The target is a DUF5615 domain-containing protein from Nitrospira sp., and the sequence shown may be only one domain of it. The site sets a mixed chemical problem. Helices offer methionine, alanine, leucine and isoleucine side chains with histidines and threonines among them, while a neighboring strand offers a phenylalanine and backbone groups able to hydrogen-bond. A binder must cover the greasy parts without stranding the polar ones. The binder here was an antibody Fv, altered by a few substitutions per round, each round starting from the running best. All structures and all effects on binding described here came from a prediction model, not from the bench, so whether any of these designs truly binds is unknown.

Target sequence: MRARGIDAHNVYDLRQQGWSDAALLQSSAANGRVFVTHNIRDFMALHHTYLAQGRFHAGIVVTPMRPIGTLLTRLMTLHETTTVEEMSNTLRFL

Starting heavy and light chains: VH: QVQLLESGGGLVQPGGSLRLSCAASGFTFDVYLISWVRQAPGKGLEWVSGILLYDDSTYYADSVKGRFTISRDNSKNTLYLQMNSLRAEDTAVYYCARLWFLLSPNDPTGYWGQGTLVTVSS VL: QSVLTQPPSASGTPGQRVTISCSGSSSIMGKNFVSWYQQLPGTAPKLLIYKNNERPSGVPDRFSGSKSGTSASLAISGLQSEDEADYYCSAPGSDVFSTVFGGGTKLTVL

In silico complex, binder last:
């Protein structure tokens, strides 16, 4: 799962340090990690900006609030069915 | 295949109102940015308004701000452009278009309807 | 007047190569991808080039695009009579949710 960049706990820690959504996405992209979020509105806007400008991100997954076990199951399915190349610069809904 | 079908154009007097519709099909009607673009007779293309279908965020050109309202009906895959306080310079063919919003860089874009004519004349 | 600047007209004879320029601000043309549209008389615009230089399926390879700095160019090689049309450049606005267009270039095939 970390090879596909799923790291919800790390995002919480960085937000506790006052990081902006743009900085969080940039950090995830630099580490080759898919960014998972419940904040659909702000990350749709960032995604549109990145695509308009040809900027790179390693993928964004937007999801409603779910029990952690359900979330992990759906993320494992995404991991099993999607390549790094298919997720690059892509926004997906869970 | 993506289809966009405009309707509701016609002749209207200055100061009047008109509502345009755009029926959409062939794509998921909840994630894209859809626009209205107009073209006055013999003139170029002018972007008028857009709506982000995901959260209904709306955007307007300065030339129409305060007079036009873009909206959608969640149950009908239809966008609307409510045009109030119409002026002669609003005379144009109005297109519904999906110009560039992409979920991925490989999604196709650049889809236009056939247009609907609005004439604002006494 | 138009946010993006294009020459109002261009011309060529069959078989020639013609280019159409498009320029704008650094906040739009310096940052954002450019698309090109062809509009035949009496019809809706048709996507010709996107992401500066990519062609959608069905567009002949004699159409090509490029972008450098704040300027973009559409090139048409092997000019044909059916290429007579209006051509528009387009980009996301500086806020990326609006769209801006050039004023259009009327291409005449002599």
């Amino acid at each position: 799962m970390r090879a596909r960049g799923i790291d919800a706990h790390n995002v919480y820690d960085l937000r506790q340090q006052g990081w902006s959504d743009a900085a969080l996405l940039q950090s995830s992209a630099a580490n080759g990690r898919v960014f998972v979020t419940h904040n659909i509105r702000d990350f749709m806007a960032l995604h549109h900006t990145y695509l308009a400008q040809g900027r790179f991100h390693a993928g964004i997954v937007v999801t409603p609030m779910r029990p952690i076990g359900t979330l992990l199951t759906r993320l494992m399915t995404l991991h099993e069915t999607t390549t790094v190349e298919e997720m690059s610069n892509t926004l997906r809904f869970l | 295949q993506v289809q966009l079908l405009e309707s509701g154009g016609g002749l209207v007097q200055p100061g009047g109102s008109l509502r345009l519709s755009c029926a959409a099909s062939g794509f998921t009607f909840d994630v894209y940015l859809i626009s209205w673009v107009r073209q006055a007779p013999g003139k170029g293309l002018e972007w008028v308004s857009g709506i982000l279908l995901y959260d209904d965020s709306t955007y307007y050109a300065d030339s129409v701000k305060g007079r036009f309202t873009i909206s959608r009906d969640n149950s009908k895959n239809t966008l609307y452009l409510q045009m109030n306080s119409l002026r002669a310079e609003d005379t144009a063919v109005y297109y519904c278009a999906r110009l560039w919003f992409l979920l991925s860089p490989n999604d196709p874009t650049g889809y236009w309807g056939q247009g609907t004519l609005v004439t604002v004349s006494s | 007047q138009s946010v993006l600047t294009q020459p109002p007209s261009a011309s060529g004879t069959p078989g020639q190569r013609v280019t159409i320029s498009c320029s704008g601000s650094s906040s739009i043309m310096g940052k954002n991808f450019v698309s090109w549209y062809q509009q035949l008389p009496g019809t809706a615009p048709k996507l010709l080039i996107y992401k500066n230089n990519e062609r959608p399926s069905g567009v002949p390879d004699r159409f090509s695009g490029s972008k450098s700095g704040t300027s973009a160019s559409l090139a048409i090689s092997g000019l044909q009579s059916e290429d007579e049309a209006d051509y528009y450049c387009s980009a996301p606005g500086s806020d990326v949710f609006s769209t801006v267009f050039g004023g259009g270039t009327k291409l005449t095939v002599l």

Binder residues carry the prefix H: or L:, and residues without a prefix belong to the target. Numbering runs sequentially along each chain. In the starting model, H:Tyr54 lay against Ile40, Met44 and Phe93, the third heavy-chain loop ran from His48 to Asn89, and the light chain covered Ala45, Thr49 and the stretch from Ala52 to Gly54.

The first round combined H:phenylalanine 101 to leucine with H:leucine 103 to asparagine, both in the third heavy-chain loop. H:Phe101 had packed against Met44 and His48. H:Leu103 had packed against Phe93, while its backbone hydrogen-bonded to His47 and to the backbone of Leu91. The predicted outcome of the pair was a large loss of binding to the target, and the starting design was kept. The model could not place either new residue reliably. Asparagine's polarity probably suited the greasy Phe93 poorly, though the two effects cannot be separated.

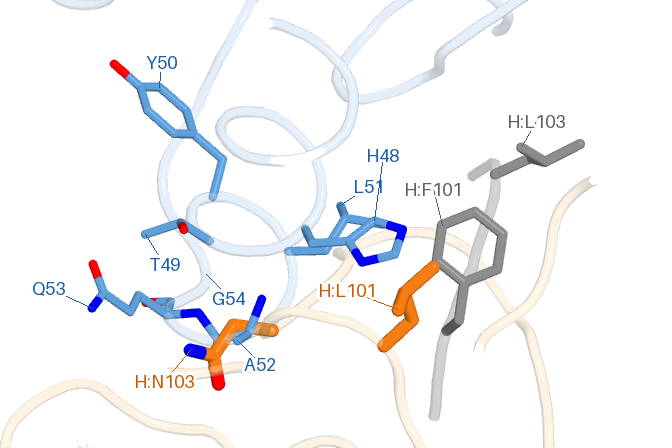
H:phenylalanine 101 to leucine and H:leucine 103 to asparagine, laid onto the earlier pose near His48, Leu51 and Ala52, with old side chains gray, new ones orange and target residues blue. These views use one predicted model apiece and draw its polar contacts as dashes; the discussion ignores those that don't recur across predictions.

The next round changed the first light-chain loop: L:asparagine 32 to tyrosine and L:phenylalanine 33 to tyrosine. L:Asn32 had only grazed Ala52 and Gln53, while L:Phe33 had packed against Gly54 and paired backbone to backbone with Ala52. The binder bearing both was predicted to outperform the running best, and both were carried forward. The pose shifted. L:Tyr32 now lay on His48, and L:Tyr33 packed against Leu51 and Ala52 while its side chain hydrogen-bonded to the backbone of Leu51. A tyrosine can offer a ring and a polar group together, which likely suited this mixed surface.

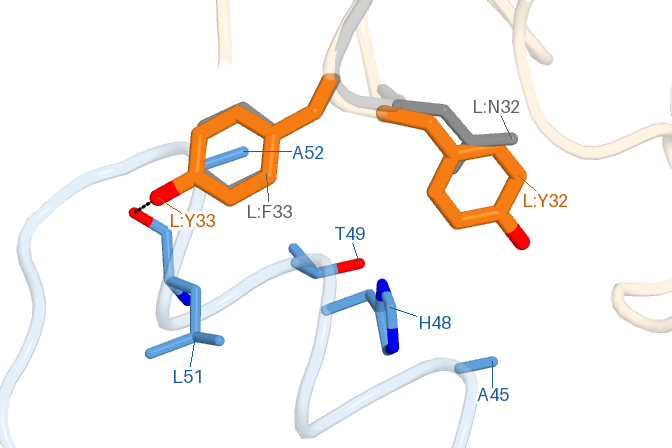
L:asparagine 32 to tyrosine and L:phenylalanine 33 to tyrosine in the new pose, with His48, Leu51 and Ala52.

Two tryptophans followed: H:leucine 52 to tryptophan, in the second heavy-chain loop, and L:tyrosine 32 to tryptophan. H:Leu52 had touched Phe93, and L:Tyr32 had covered His48. The model's verdict on the pair was reduced binding, so neither was kept. Yet contacts were added: H:Trp52 reached Ile40, Met44 and Phe93, L:Trp32 reached His48 and Thr49, and H:Asp55 formed a salt bridge with Arg41. The hydrogen bond from L:Tyr33 to Leu51 disappeared, which may be part of the cost, but the contacts do not settle the matter.

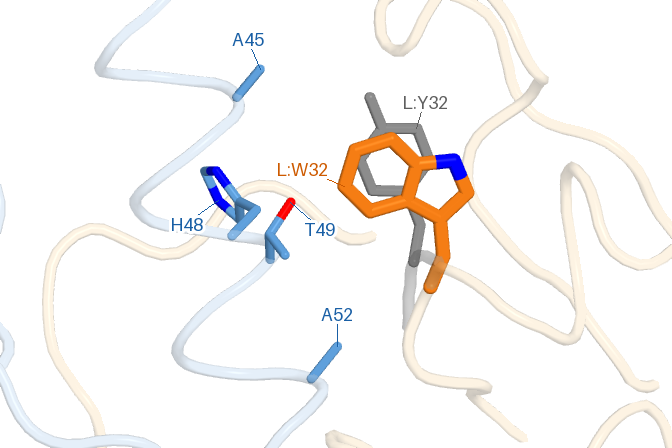
L:tyrosine 32 to tryptophan, with Ala45, His48, Thr49 and Ala52.

Next came H:tyrosine 54 to arginine with H:leucine 102 to arginine. H:Tyr54 had packed against Pro64 and Phe93, and the backbone of H:Leu102 had hydrogen-bonded to His47 and His48. Basically, the pair pushed predicted binding sharply downward, and the running best stood. The binder moved to a different pose, with H:Arg54 against Gly69, Thr70 and Thr73 and H:Arg102 making only marginal contact. A positive charge was probably a poor replacement for an aromatic ring beside Pro64 and Phe93.

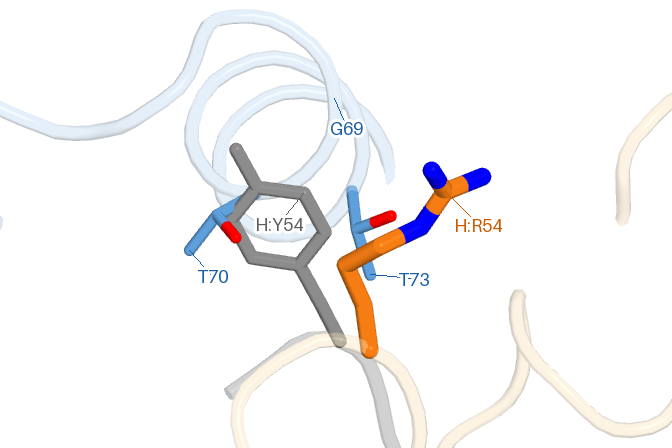
H:tyrosine 54 to arginine in the new pose, with Gly69, Thr70 and Thr73.

A subtler round paired H:leucine 103 to isoleucine with L:aspartate 95 to serine. H:Leu103 still held Phe93, His47 and Leu91, whereas L:Asp95 had only brushed Arg41. The predicted outcome of the two substitutions was a loss of binding to the target, and they were dropped. H:Ile103 kept both backbone hydrogen bonds but no longer packed against Phe93, and L:Ser95 had no lasting contact. The pose shifted, and the bond from L:Tyr33 to Leu51 was lost again. Isoleucine is as greasy as leucine, so side-chain shape may matter here.

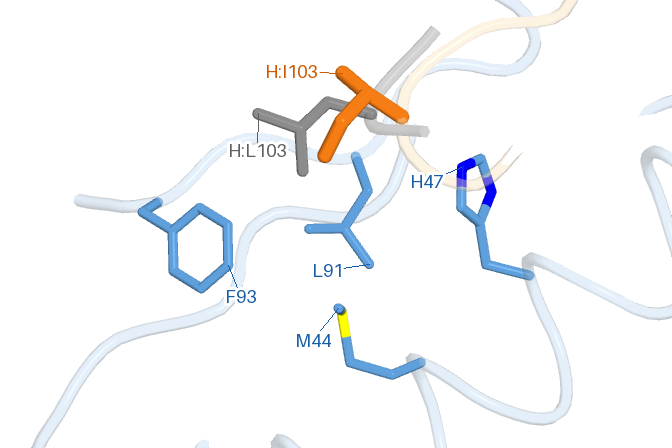
H:leucine 103 to isoleucine, with Met44, His47, Leu91 and Phe93.

The following round tried H:phenylalanine 101 to tyrosine and L:lysine 31 to glutamate. H:Phe101 had packed against Met44 and Phe93, while L:Lys31 had lightly touched Thr49 and Ala52. The binder bearing both was predicted to underperform the running best by a wide margin, and the running best was unchanged. Neither new residue settled into a dependable position. Tyrosine's added polar group may have fitted poorly between two greasy neighbors, but the glutamate, which reversed a charge, could share the blame.

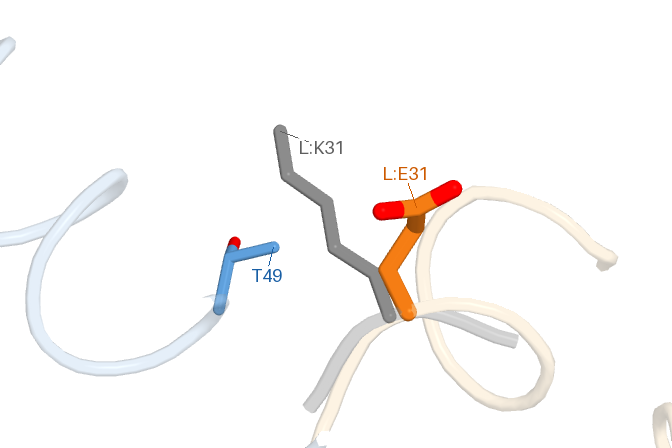
L:lysine 31 to glutamate, laid onto the earlier pose, with Thr49.

H:tyrosine 54 to glutamate was then joined with H:leucine 102 to methionine. As before, H:Tyr54 lay on Pro64 and Phe93, and H:Leu102 used its backbone to hold both histidines. The model's verdict on the pair was strongly reduced binding, and neither was adopted. No trustworthy placement emerged for either residue. A negative charge beside Pro64 and Phe93 is a plausible reason, although methionine's contribution is unknown.

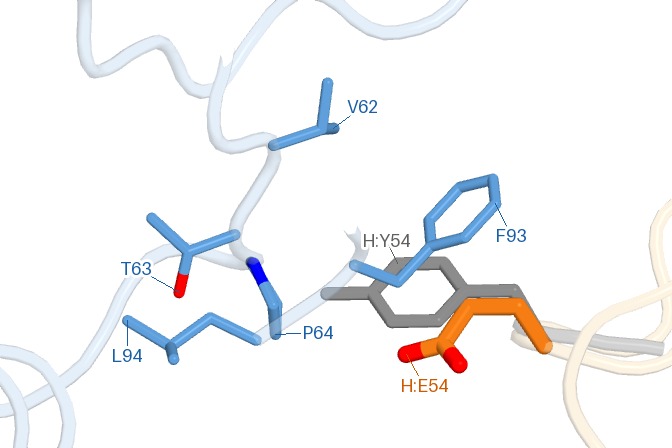
H:tyrosine 54 to glutamate, with Val62, Pro64, Phe93 and Leu94.

Another round joined H:leucine 103 to glutamate with L:tyrosine 33 to isoleucine. H:Leu103 had its packing on Phe93 and its two backbone bonds, and L:Tyr33 had its side-chain bond to Leu51. Basically, the pair pushed predicted binding downward, and the running best remained. H:Glu103 merely grazed Leu51, and L:Ile33 kept only a backbone pairing with Ala52. H:Leu102 also lost its bonds to His47 and His48 as the pose shifted. Glutamate's charge could not replace leucine's greasy contact, and isoleucine has no polar side-chain group to bond with Leu51.

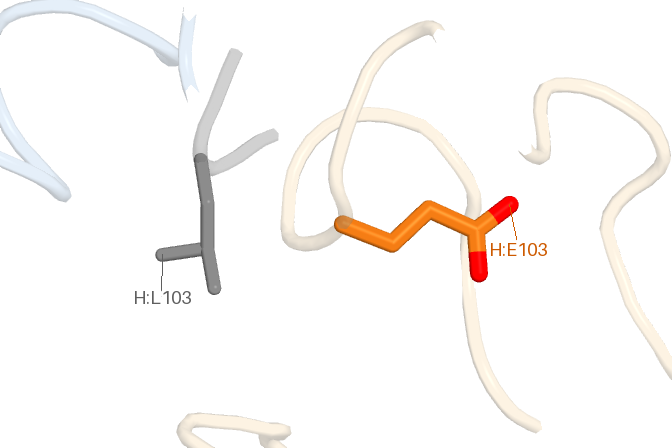
H:leucine 103 to glutamate in the new pose, where no target residue lies close enough to be drawn.

The light chain was altered next, with L:lysine 31 to arginine and L:valine 96 to leucine. L:Lys31 had only light contact with Thr49 and Ala52, and L:Val96 had packed against Met44 and Ala45. The predicted outcome of the two was a gain in binding to the target, and both were carried forward. L:Arg31 now packed against Thr49 and hydrogen-bonded to it, while L:Leu96 added His48 to its earlier contacts. Leucine's larger greasy surface and arginine's added hydrogen bond both plausibly helped.

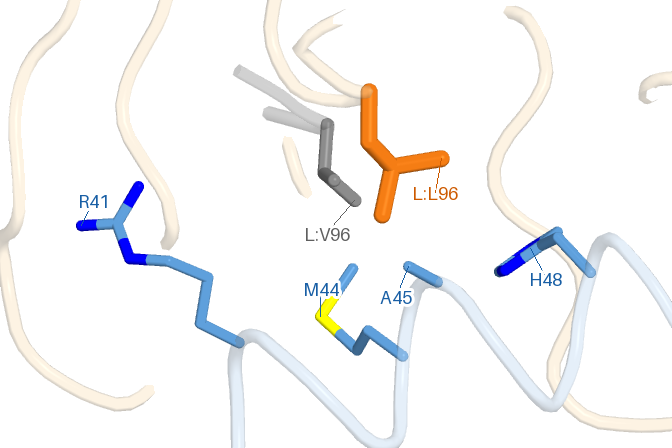
L:valine 96 to leucine, with Arg41, Met44, Ala45 and His48.

H:tyrosine 54 to aspartate was tested with H:leucine 103 to phenylalanine. In the new running best, H:Tyr54 packed against Ile40, Val62 and Phe93, and its side chain hydrogen-bonded to the backbone of Leu94. H:Leu103 packed against Leu91 and Phe93. The binder bearing both was predicted to underperform the running best by a large margin, so both were rejected. The model gave no dependable position for either. Aspartate is small and charged, a likely poor substitute for tyrosine's ring, while phenylalanine may have been too bulky.

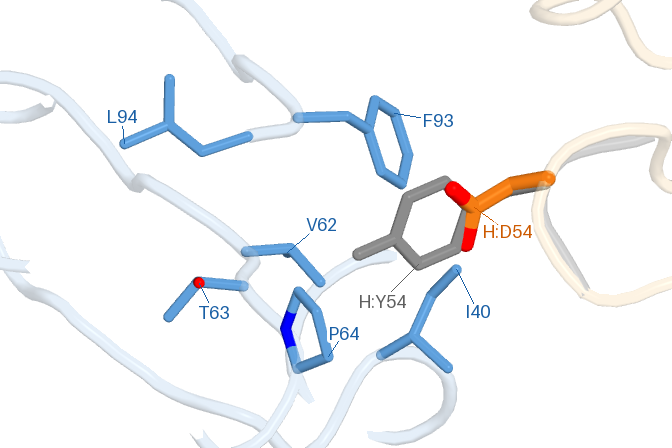
H:tyrosine 54 to aspartate, laid onto the earlier pose, with Ile40, Val62, Phe93 and Leu94.

H:phenylalanine 101 to glycine and H:leucine 103 to tyrosine came together next. H:Phe101 had filled the space by Met44 and Phe93, and H:Leu103 had held Leu91 and Phe93. The model's verdict on the pair was strongly reduced binding, and the running best was retained. Both residues were left without a reliable placement. Glycine has no side chain with which to replace the lost ring, a probable contributor.

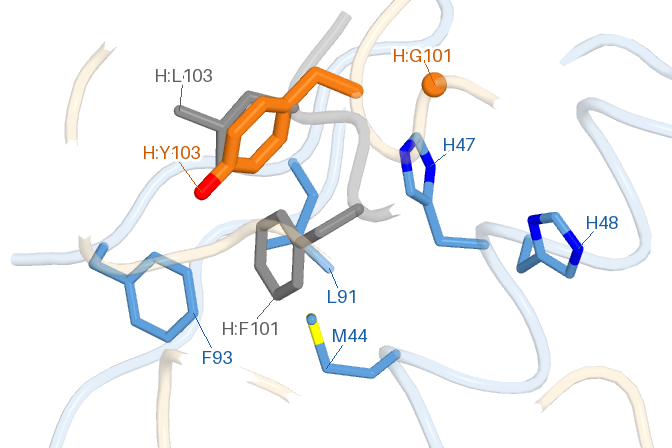
H:phenylalanine 101 to glycine and H:leucine 103 to tyrosine, with Met44, His47, Leu91 and Phe93.

H:phenylalanine 101 to isoleucine was then paired with L:tyrosine 32 to histidine. The phenylalanine had packed against Met44 and Phe93, the tyrosine against His48. Basically, the pair pushed predicted binding far downward, and neither went forward. Neither replacement could be positioned with assurance. Isoleucine is greasy but not aromatic, so the loss of a ring may have mattered.

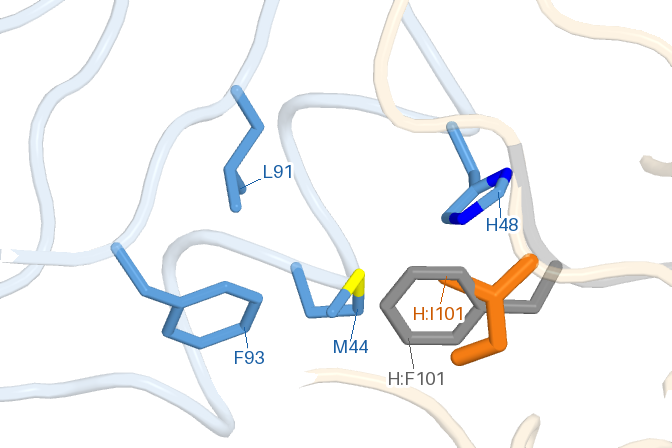
H:phenylalanine 101 to isoleucine, with Met44, His48, Leu91 and Phe93.

The next pair was H:proline 105 to tyrosine and L:arginine 31 to threonine. H:Pro105 had rested on Asn89, and L:Arg31 had packed against and hydrogen-bonded to Thr49. The predicted outcome was a large loss of binding to the target, and the running best kept its proline and arginine. The modelled interface was no longer well defined at either position. Threonine is much shorter than arginine and may not have reached Thr49, but the larger residue at 105 could also have interfered.

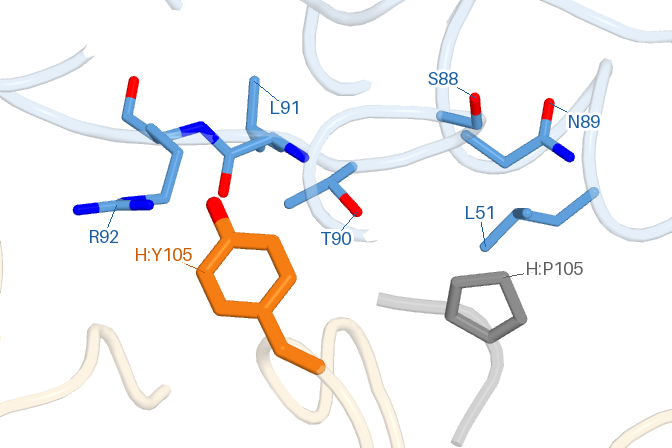
H:proline 105 to tyrosine, laid onto the earlier pose, with Ser88, Asn89, Thr90 and Leu91.

Both light-chain tyrosines were replaced in the following round: L:tyrosine 32 to asparagine and L:tyrosine 33 to proline. They had covered His48, Leu51 and Ala52, with L:Tyr33 bonded to the backbone of Leu51. The binder bearing both was predicted to underperform the running best badly, and the tyrosines stayed. L:Asn32 had no stable contact, and L:Pro33 only skimmed His48 and Ala52. L:Phe97 gained contact with Ile40, evidently too little to compensate. Losing two aromatic rings and a side-chain hydrogen bond is a likely reason.

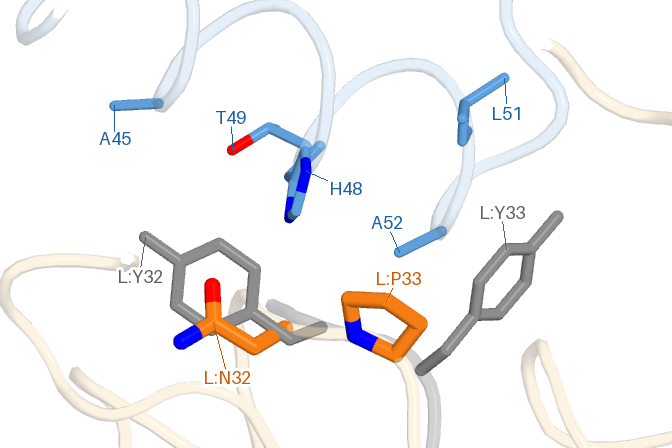
L:tyrosine 32 to asparagine and L:tyrosine 33 to proline, with His48, Thr49, Leu51 and Ala52.

L:leucine 96 to isoleucine was next combined with L:threonine 99 to serine. L:Leu96 had packed against Met44, Ala45 and His48, while L:Thr99 had no steady contact with the target. The model's verdict on the pair was improved binding, and both were carried forward. L:Ile96 kept Met44 and Ala45 but gave up His48, and L:Ser99 still touched nothing. Elsewhere, H:Trp100 gained Met44 and L:Phe97 gained Ile40. Those additions may have helped, but the contacts do not show how either substitution caused them.

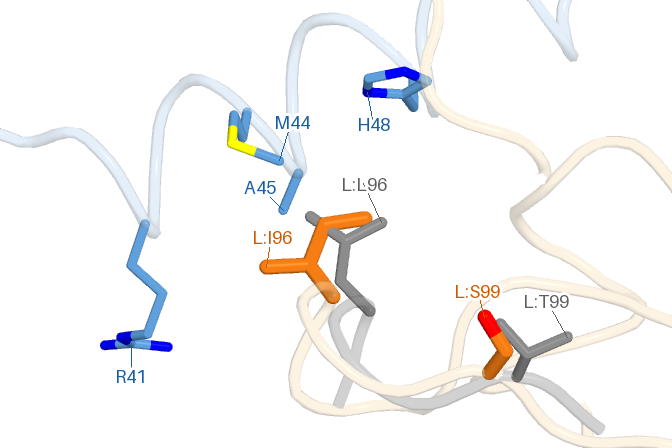
L:leucine 96 to isoleucine and L:threonine 99 to serine, with Arg41, Met44, Ala45 and His48.

The round after that brought H:leucine 102 to serine and L:tyrosine 32 to asparagine. H:Leu102 had packed against Leu51, with its backbone bonded to His47 and His48, and L:Tyr32 had covered His48. Basically, the pair pushed predicted binding far downward, leaving the running best in place. H:Ser102 kept only the bond to His47, and L:Asn32 scarcely met Ala52 and Gln53. H:Asp55 formed a salt bridge with Arg41, but H:Phe101 lost Phe93 and H:Tyr54 lost its bond to Leu94. Small polar side chains probably could not replace the greasy and aromatic contacts.

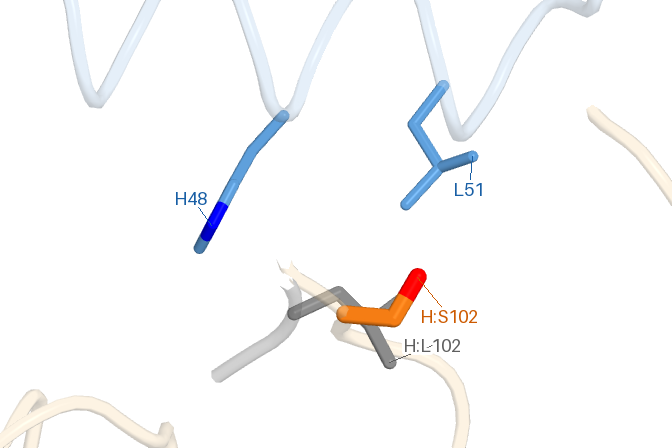
H:leucine 102 to serine, with His48 and Leu51.

The overall best was therefore the design carrying L:Arg31, L:Tyr32, L:Tyr33, L:Ile96 and L:Ser99, with its heavy chain unchanged from the start. It was predicted to bind far better than the starting design.

Final heavy and light chains: VH: QVQLLESGGGLVQPGGSLRLSCAASGFTFDVYLISWVRQAPGKGLEWVSGILLYDDSTYYADSVKGRFTISRDNSKNTLYLQMNSLRAEDTAVYYCARLWFLLSPNDPTGYWGQGTLVTVSS VL: QSVLTQPPSASGTPGQRVTISCSGSSSIMGRYYVSWYQQLPGTAPKLLIYKNNERPSGVPDRFSGSKSGTSASLAISGLQSEDEADYYCSAPGSDIFSSVFGGGTKLTVL

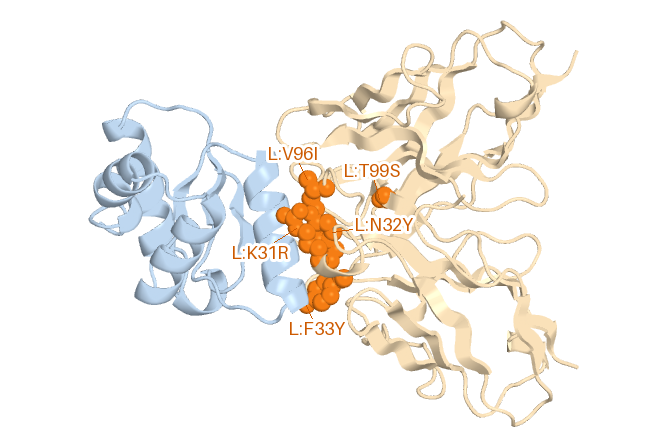
The whole final complex, with the target pale blue, the binder pale orange and the side chains that differ from the start shown as orange spheres.

Taken together, the predictions favored a binder with a greasy, partly aromatic core and a few well-placed hydrogen bonds. On the heavy chain, they favored tyrosine at H:54, where a ring met Ile40 and Phe93 and the side chain bonded to Leu94; every charged replacement came with a large predicted loss. They favored phenylalanine at H:101, against Met44, His48 and Phe93, and leucine at H:102 and H:103, beside Leu51 and Phe93. No replacement tried at these positions helped, but each was tested with a partner, so the cost of any single change remains uncertain. The same caution applies to keeping proline at H:105.

On the light chain, the predictions favored tyrosines at L:32 and L:33, covering His48, Leu51 and Ala52, and a long, positively charged arginine at L:31 beside Thr49. At L:96, a branched greasy side chain suited Met44 and Ala45, with leucine and then isoleucine each arriving in an improved pair. What to avoid, on this evidence, is charge at H:54 or H:103, small polar residues at L:32, and loss of the bond from L:Tyr33 to Leu51. Nor should a new contact be trusted on its own: a salt bridge to Arg41 appeared in two designs that were still predicted to bind less well.